Reshaping a nanobody against GADD45 gamma

The starting design is a 123-residue nanobody that sits against a mostly helical surface of human GADD45 gamma, a stress-response protein. All three of its binding loops, the CDRs, touch the target, as does part of its framework.

The target sequence is MTLEEVRGQDTVPESTARMQGAGKALHELLLSAQRQGCLTAGVYESAKVLNVDPDNVTFCVLAAGEEDEGDIALQIHFTLIQAFCCENDIDIVRVGDVQRLAAIVGAGEEAGAPGDLHCILISNPNEDAWKDPALEKLSLFCEESRSVNDWVPSITLPE

The starting nanobody is EVQLVESGGRLVRTGGSLRLSCAASGFTFSNYPFGWFRQAPGKEREVVAAIHSNESITWHADFVKGRFTISRDNAKNTVYLQMNSLKPEDTAVYYCAAVPEEYRSSSDGNLYWGQGTQVTVSS

In silico complex, binder last:
């Protein structure tokens, strides 16, 4: 972000509005993907999907909070997933609020078998392009982020 | 039953090159991602490079980018680290690690580690 972007005179600076819009879009995409059965959760499950059918993956979310600092296995998984997504033109973001993410996607988790939400993939169920307005907005957000060398931008999910 | 054996570490001059090998056995090699790590005396172990089970997907730490290249040969069950333009600060014990397919909850003790191979870069 440049200094001129923070000088906005309206109630919400451009950079804040951009972040809030991305957060809303991600929230909507997660709900839509979950409803359509197009959501893969878990670092291990996501790595398997990327290895077998990467062309059908349209978006990736990496989630980690302060409790995940020092987790070397998670770090390696994140590093490889990020490299994979960047090389295969899969838009990818990070989220710091794992609990909020769990509230959005984990409402139906099985008793005694809590899911791993450190990585979430969103897939297109057919080979034709999936035309989700939230996905289009997030794709633009990621493109804009890459233009300033932010290859895995952070998104704050709405409360 | 899982075994990782590093080899190829030795003394080399600054600017030299070295290739490390990690021979793996006791599991289905092609299903696992791998990493190279290093630990200099008195320092914490740090990740140097990683490679996905899809061998075209790699990552390299910034301090080795452009100088080190990780690769794998699934036919030989071997992971490699090609090290070029070596510097004295690259002196360390280098470790190969396999990332378990089914593990999800804790980082400590969850990787399969080799015994390490010593690389020493002289001035």
């Amino acid at each position: 972000m440049t200094l001129e972007e923070v000088r906005g005179q309206d109630t919400v600076p451009e950079s804040t509005a951009r972040m809030q819009g991305a957060g809303k879009a991600l929230h909507e995409l997660l709900l839509s993907a979950q409803r359509q059965g197009c959501l893969t959760a878990g670092v291990y499950e996501s790595a398997k999907v990327l290895n077998v059918d990467p062309d059908n993956v349209t978006f990736c979310v990496l989630a980690a909070g302060e409790e995940d600092e020092g987790d070397i296995a998670l770090q390696i998984h994140f590093t490889l997933i990020q490299a994979f997504c960047c090389e295969n033109d899969i838009d990818i973001v990070r989220v710091g609020d794992v609990q909020r993410l769990a509230a959005i996607v984990g409402a139906g988790e099985e008793a005694g078998a809590p899911g791993d939400l450190h990585c979430i993939l969103i897939s297109n169920p057919n080979e034709d392009a999936w035309k989700d307005p939230a996905l289009e907005k997030l794709s633009l957000f990621c493109e804009e982020s890459r233009s300033v060398n932010d290859w895995v931008p952070s998104i704050t999910l709405p409360e | 039953e899982v075994q990782l054996v590093e080899s190829g570490g030795r003394l080399v001059r600054t600017g030299g090159s070295l290739r490390l090998s990690c021979a793996a056995s006791g599991f289905t090699f092609s299903n696992y991602p791998f990493g190279w790590f290093r630990q200099a005396p008195g320092k914490e172990r740090e990740v140097v490079a990683a490679i996905h089970s899809n061998e075209s997907i790699t990552w390299h730490a910034d301090f080795v980018k452009g100088r080190f290249t990780i690769s794998r040969d699934n036919a030989k069950n071997t992971v490699y680290l090609q090290m070029n333009s070596l510097k004295p600060e690259d002196t360390a014990v280098y470790y190969c690690a396999a990332v378990p397919e089914e593990y999800r909850s804790s980082s400590d003790g969850n990787l399969y580690w080799g015994q390490g191979t010593q690389v020493t870069v002289s001035s």

Residues are numbered sequentially along each chain, without an antibody numbering scheme. Binder P33, A50 and H52 gather around target L80, while binder I57 lies against target A83, F84 and E87. The framework and CDR3 cover target I72 and I76, and CDR3 also reaches target Y44, A73 and H77.

All structures and binding changes here come from computer prediction, with nothing measured in the lab. Each variant is built on and compared with the baseline, the best design so far, and every substitution is in the binder.

Is P33H an upgrade over the starting design? Yes, a large one in predicted binding. In CDR1, histidine rests against target L80 just as proline does. Elsewhere, binder W113 picks up target I72 while a few other contacts drop away. The contacts do not explain so large a gain, but replacing proline may free the backbone to settle better. P33H enters the baseline.

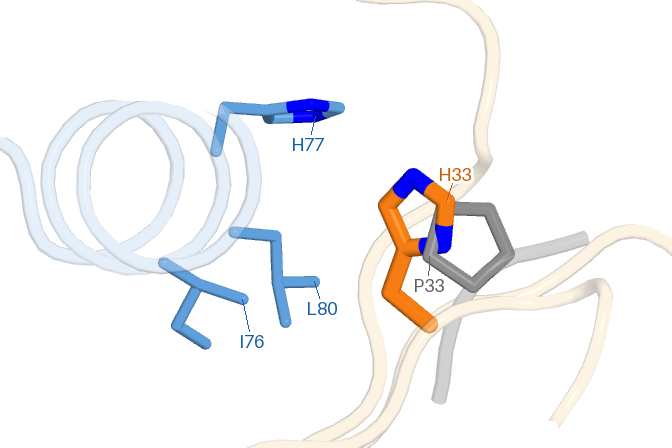
P33H beside target I76, H77 and L80, with the old side chain gray, the new one orange and target residues blue. These views use one predicted model apiece and draw its polar contacts as dashes; only those that persist from model to model count as bonds in the text.

Would Y103V outcompete the baseline for the target? No, it is predicted to lose. This CDR3 tyrosine touches target V43, L74, H77 and D116 and hydrogen-bonds to target D71. Valine makes only a backbone hydrogen bond to target H77, probably because it is too short to fill the site. Tyrosine stays.

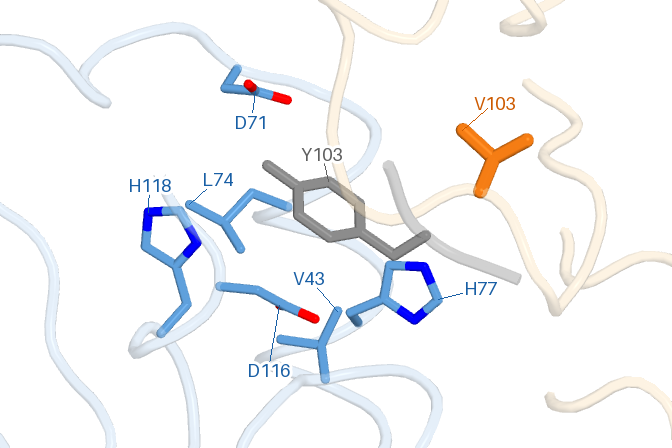
Y103V among target V43, D71, L74, H77 and D116.

How does I57R+A97Y compare with the baseline in affinity? It falls far short in the prediction and is dropped. In CDR2, arginine trades isoleucine's contact with target F84 for a salt bridge to target E87. At the base of CDR3, tyrosine presses on target I76, which alanine only grazes. The nanobody shifts, and its A50 and H52 lose target L80. That disruption may outweigh the new contacts, though neither substitution can be blamed alone.

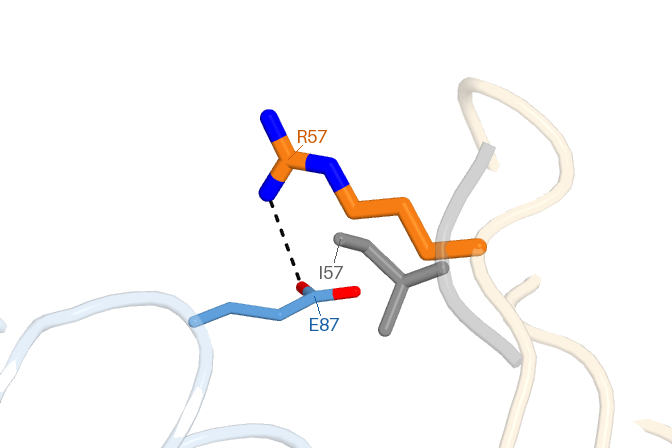
I57R near target E87, with the old binder overlaid on the new pose.

After E102M, does the nanobody bind more or less avidly? Apparently neither, as modelled binding is about the same. Methionine lies against target Y44 much as the CDR3 glutamate does, suggesting that the negative charge is dispensable. The baseline stands.

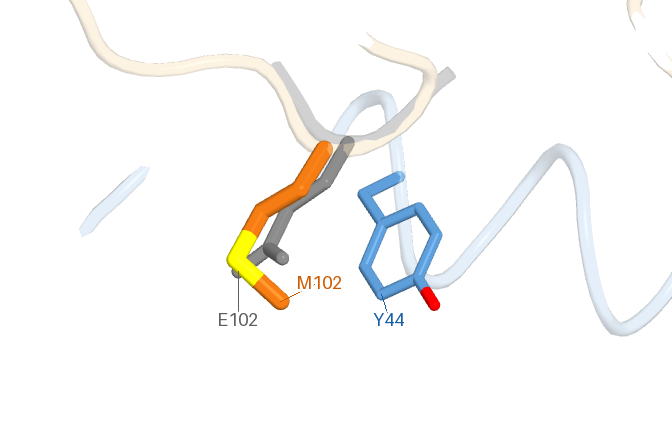
E102M beside target Y44.

Does Y103W affect binding? It seems to: predicted binding weakens slightly. Tryptophan keeps target V43, L74 and H77 and adds A73, but loses target D116 and the hydrogen bond to target D71. A large aromatic ring appears to do most of the job, with tyrosine's hydroxyl perhaps supplying the rest. Tyrosine is retained.

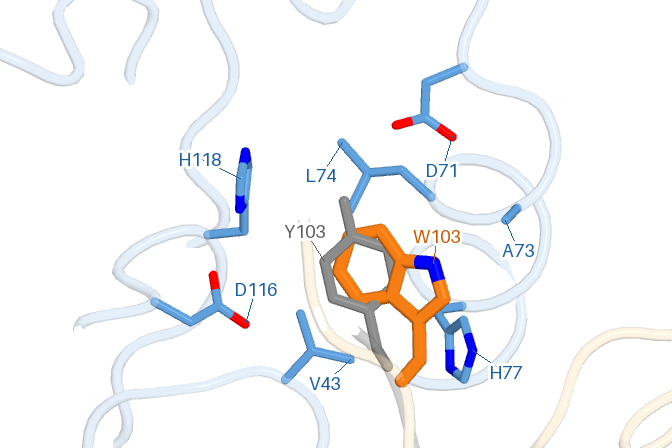
Y103W among target V43, D71, A73, L74, H77 and D116.

Is H33P+E102D an upgrade? No, it is predicted to be a large downgrade and is discarded. Proline still meets target L80, but binder H52 loses that residue, and the shorter aspartate lets go of target Y44. Undoing the helpful P33H probably accounts for much of the damage, although aspartate may contribute.

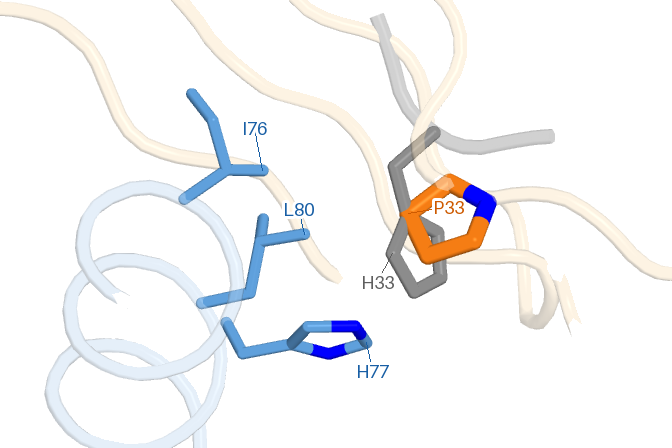
H33P beside target I76, H77 and L80.

Would T58W+N110V outcompete the baseline? Plausibly not, since they are evenly matched in the prediction. Position 58 in CDR2 only skims the target near A83, even as tryptophan, and position 110 in CDR3 still just brushes target A73. Both seem too peripheral here to matter, and neither substitution is kept.

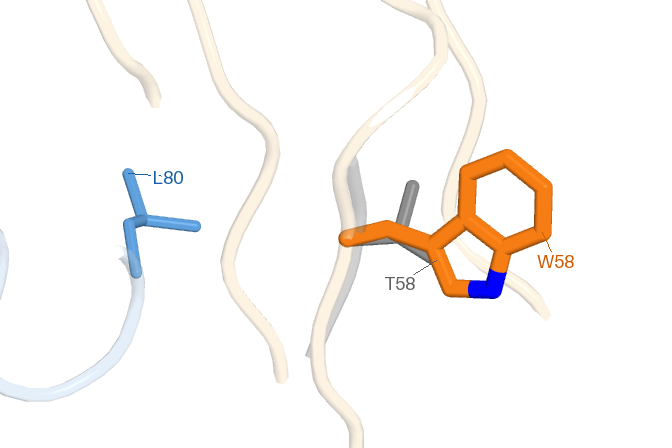
T58W near target L80.

How does N110S compare in affinity? It is expected to match the baseline closely. Asparagine hardly reaches target A73 and serine makes no lasting contact, so there seems little to lose. Asparagine remains.

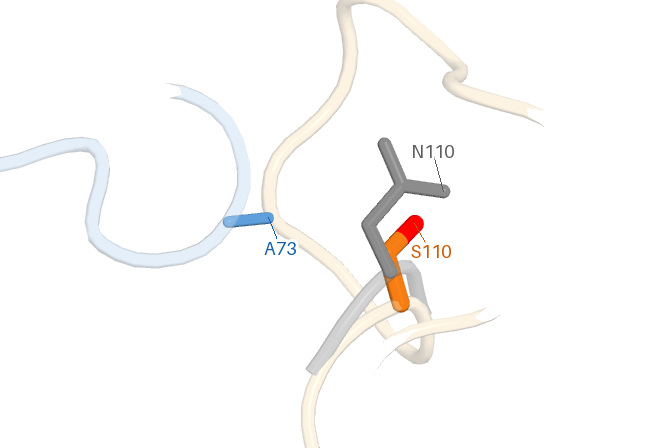
N110S near target A73.

After E102D+N110S, does the nanobody bind more or less avidly? Less avidly, the prediction suggests, so the pair is set aside. Serine again makes no lasting contact, while aspartate this time still touches target Y44. Because N110S alone is neutral, suspicion falls on E102D. A shorter side chain may hold its charge less comfortably against the aromatic ring.

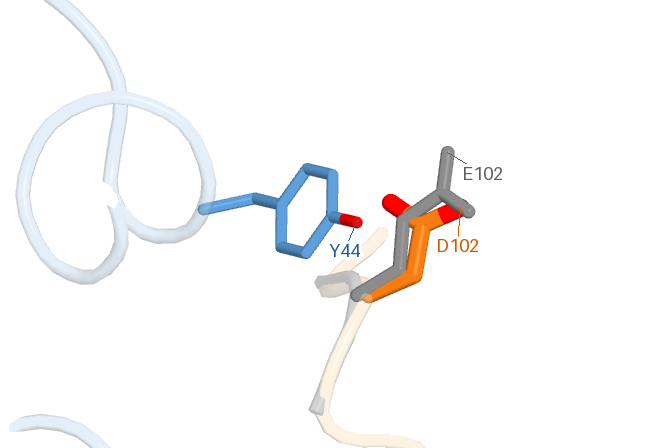
E102D beside target Y44.

Does I57V affect binding? It doesn't appear to in the model. Valine is one carbon smaller than isoleucine but preserves the hydrophobic contact with target F84, which may be all this position needs. The baseline keeps isoleucine.

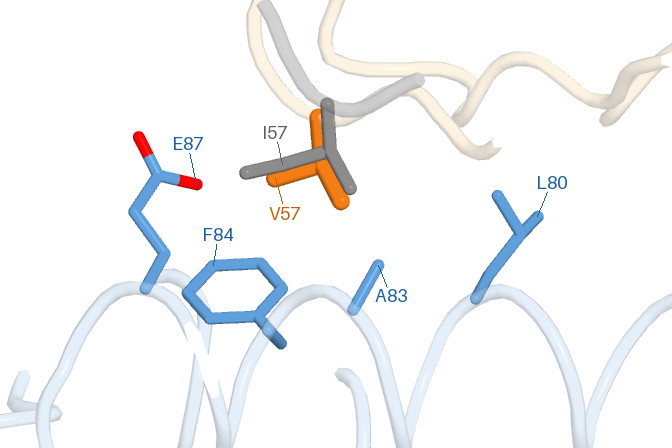
I57V near target L80, A83, F84 and E87.

Is N110T an upgrade? No, it is a sideways move for predicted binding. Threonine, another small polar residue, brushes target A73 as lightly as asparagine does, and it is not carried forward.

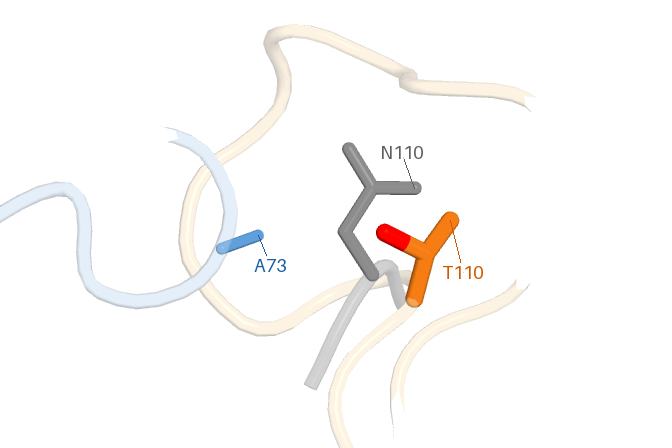
N110T near target A73.

Would E102W outcompete the baseline? Probably not, as their computed binding looks even. Tryptophan stays against target Y44 and adds a backbone hydrogen bond to target H77, while binder Y103 loses target D116. There appears to be room for bulk here but no net reward, and glutamate stays.

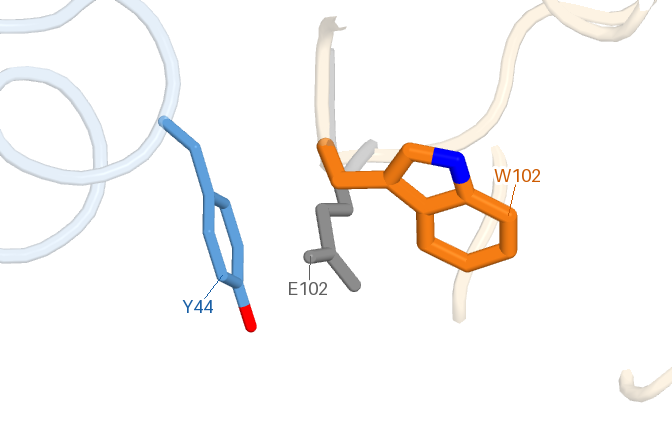
E102W beside target Y44.

How does V99R compare in affinity? It is predicted to fall far short and is rejected. This CDR3 valine nestles among target A73, I76 and H77. With arginine, the nanobody cannot be placed reliably, so there are no new contacts to interpret. A long, charged side chain probably cannot fit this snug, largely nonpolar spot.

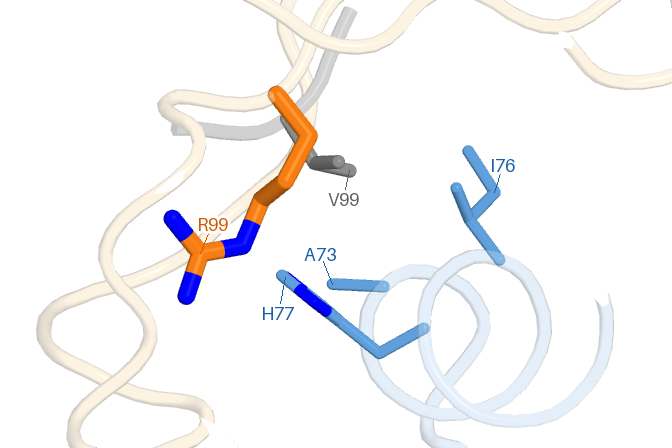
V99R with target A73, I76 and H77.

After E101I, does the nanobody bind more or less avidly? Neither, according to the prediction. Glutamate and isoleucine both sit at the fringe of target Y44 and H77, so the added hydrophobic surface likely finds little to cover. The baseline is unchanged.

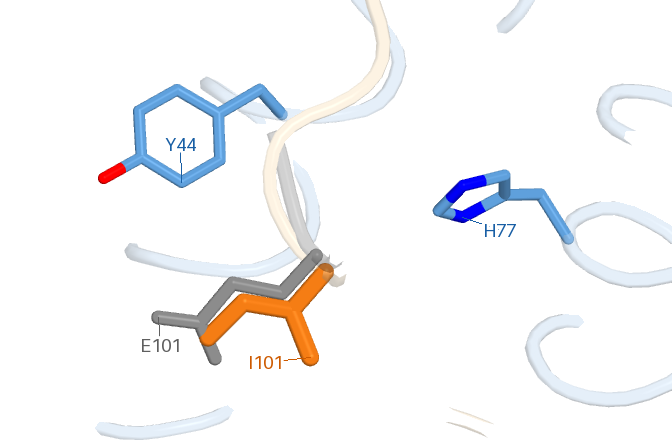
E101I near target Y44 and H77.

Does P100T+S105P affect binding? It seems to: predicted binding improves. Threonine preserves the backbone hydrogen bond to target H77, and the new proline settles against target D116 and H118, which serine scarcely reaches. Binder Y103 also gains packing against target D71 and A73. Moving the proline may shape CDR3 to suit this surface, though the credit cannot be divided. Both substitutions join the baseline.

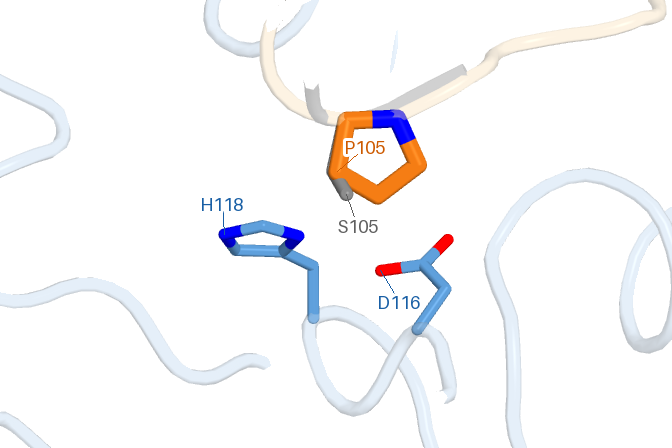
S105P beside target D116 and H118.

Is H33N an upgrade over this new baseline? Yes, it is predicted to be one. Asparagine keeps the contact with target L80, while binder N54 gains a hydrogen bond to target N51 and binder E101 closes on target Y44. A polar residue smaller than histidine, without proline's backbone constraint, may let the neighboring loops seat better. H33N is carried forward.

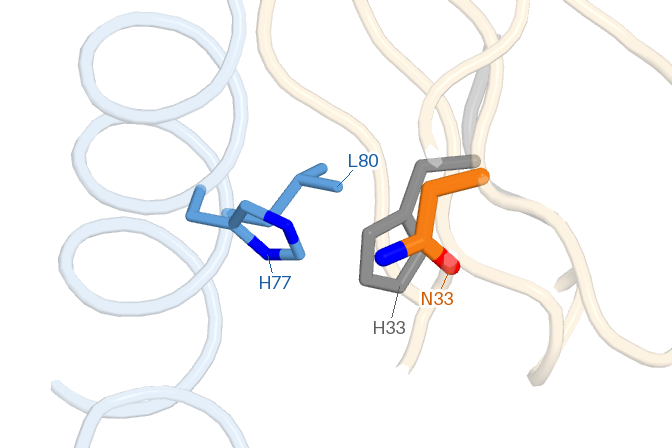
H33N beside target H77 and L80.

Would H52L outcompete the baseline? Plausibly not, for the modelled affinities look alike. In CDR2, leucine covers target L80 and F84 as histidine does. The hydrogen bond from binder N54 to target N51 disappears at no clear cost, which cautions against crediting that bond alone for the previous gain. Histidine stays.

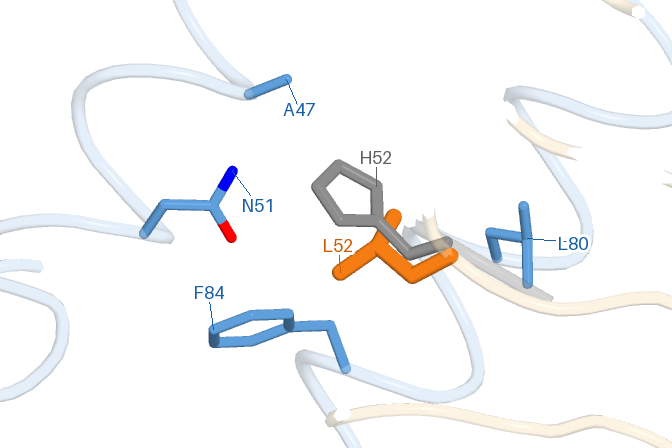
H52L among target A47, N51, L80 and F84.

How does W59Y+N110Y compare in affinity? It falls short of the baseline in the prediction. Tyrosine at 59 keeps tryptophan's contact with target T79 and adds a hydrogen bond to the backbone of target M1. Tyrosine at 110 loses target A73, which asparagine now rests against, and binder E44 ends up near the like-charged target E4. Lost packing and repulsion could both contribute, but the substitutions' effects cannot be separated. Neither is kept.

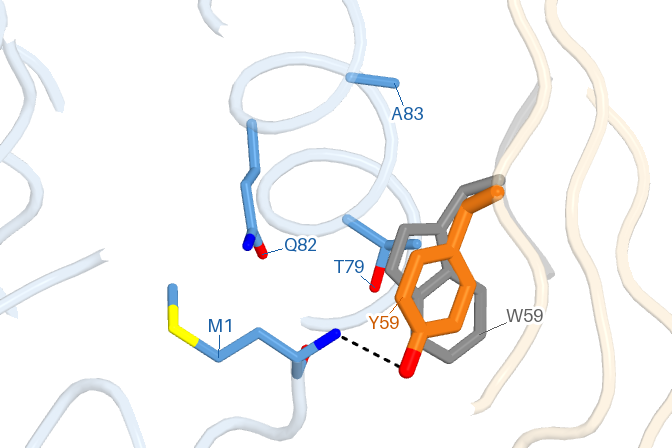
W59Y near target M1, T79, Q82 and A83.

After E102V+N110F, does the nanobody bind more or less avidly? Less avidly, by prediction, so this pair is dropped too. Valine still touches target Y44, but phenylalanine loses target A73, and binder V99, E101 and Y103 each shed a contact. A short side chain at 102, a bulky ring at 110, or both may unsettle CDR3.

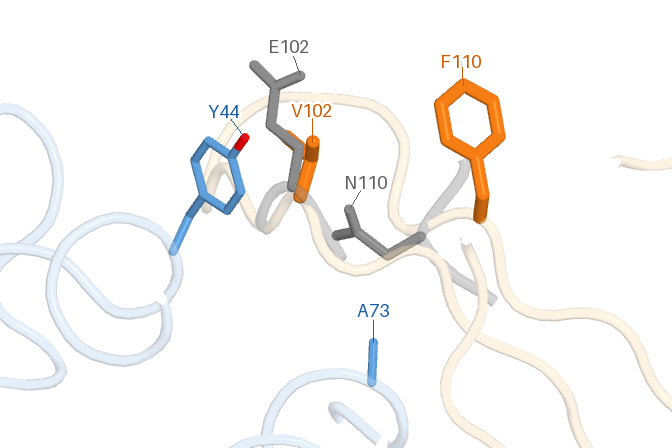
E102V+N110F with target Y44 and A73.

The best design overall carries P33N+P100T+S105P relative to the start. It is predicted to bind far better than the starting nanobody, and its interface is modelled with confidence.

Its sequence is EVQLVESGGRLVRTGGSLRLSCAASGFTFSNYNFGWFRQAPGKEREVVAAIHSNESITWHADFVKGRFTISRDNAKNTVYLQMNSLKPEDTAVYYCAAVTEEYRPSSDGNLYWGQGTQVTVSS

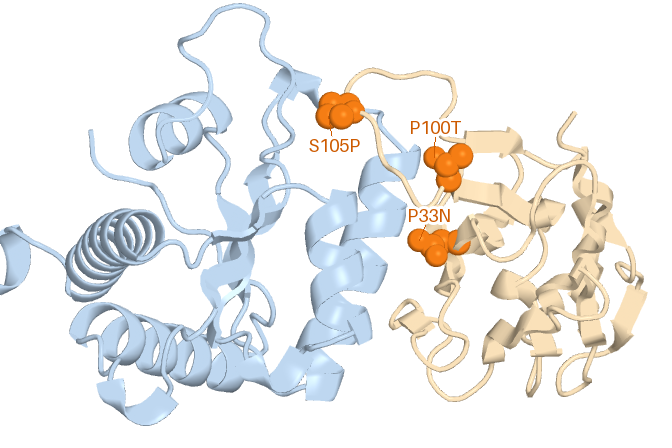
The final complex, with the target pale blue, the binder pale orange and side chains that differ from the start as orange spheres.

The predictions favor a binder that covers the target's helical stretch from I72 to F84 with closely fitting, mostly hydrophobic side chains. Around target L80 and F84, that means histidine or leucine at binder 52 and isoleucine or valine at 57. Binder 33 does best with a compact polar residue, with asparagine ahead of histidine and proline well behind.

In CDR3, they favor a small hydrophobic valine at 99 and a tyrosine at 103, whose ring fills its site and whose hydroxyl can reach target D71. Threonine at binder 100 and proline at 105 help as a pair, extending the packing to target D116 and H118. Against target Y44, binder 102 accepts glutamate, methionine or tryptophan, while small residues serve about equally at binder 110.

The binder choices to avoid are proline at 33, arginine at 99, valine at 103 and probably aspartate at 102. Aromatic rings at 110 and the substitutions in I57R+A97Y are suspect, though tested only in pairs. Across these variants, a new salt bridge or hydrogen bond is no guarantee of better predicted binding when existing packing is lost.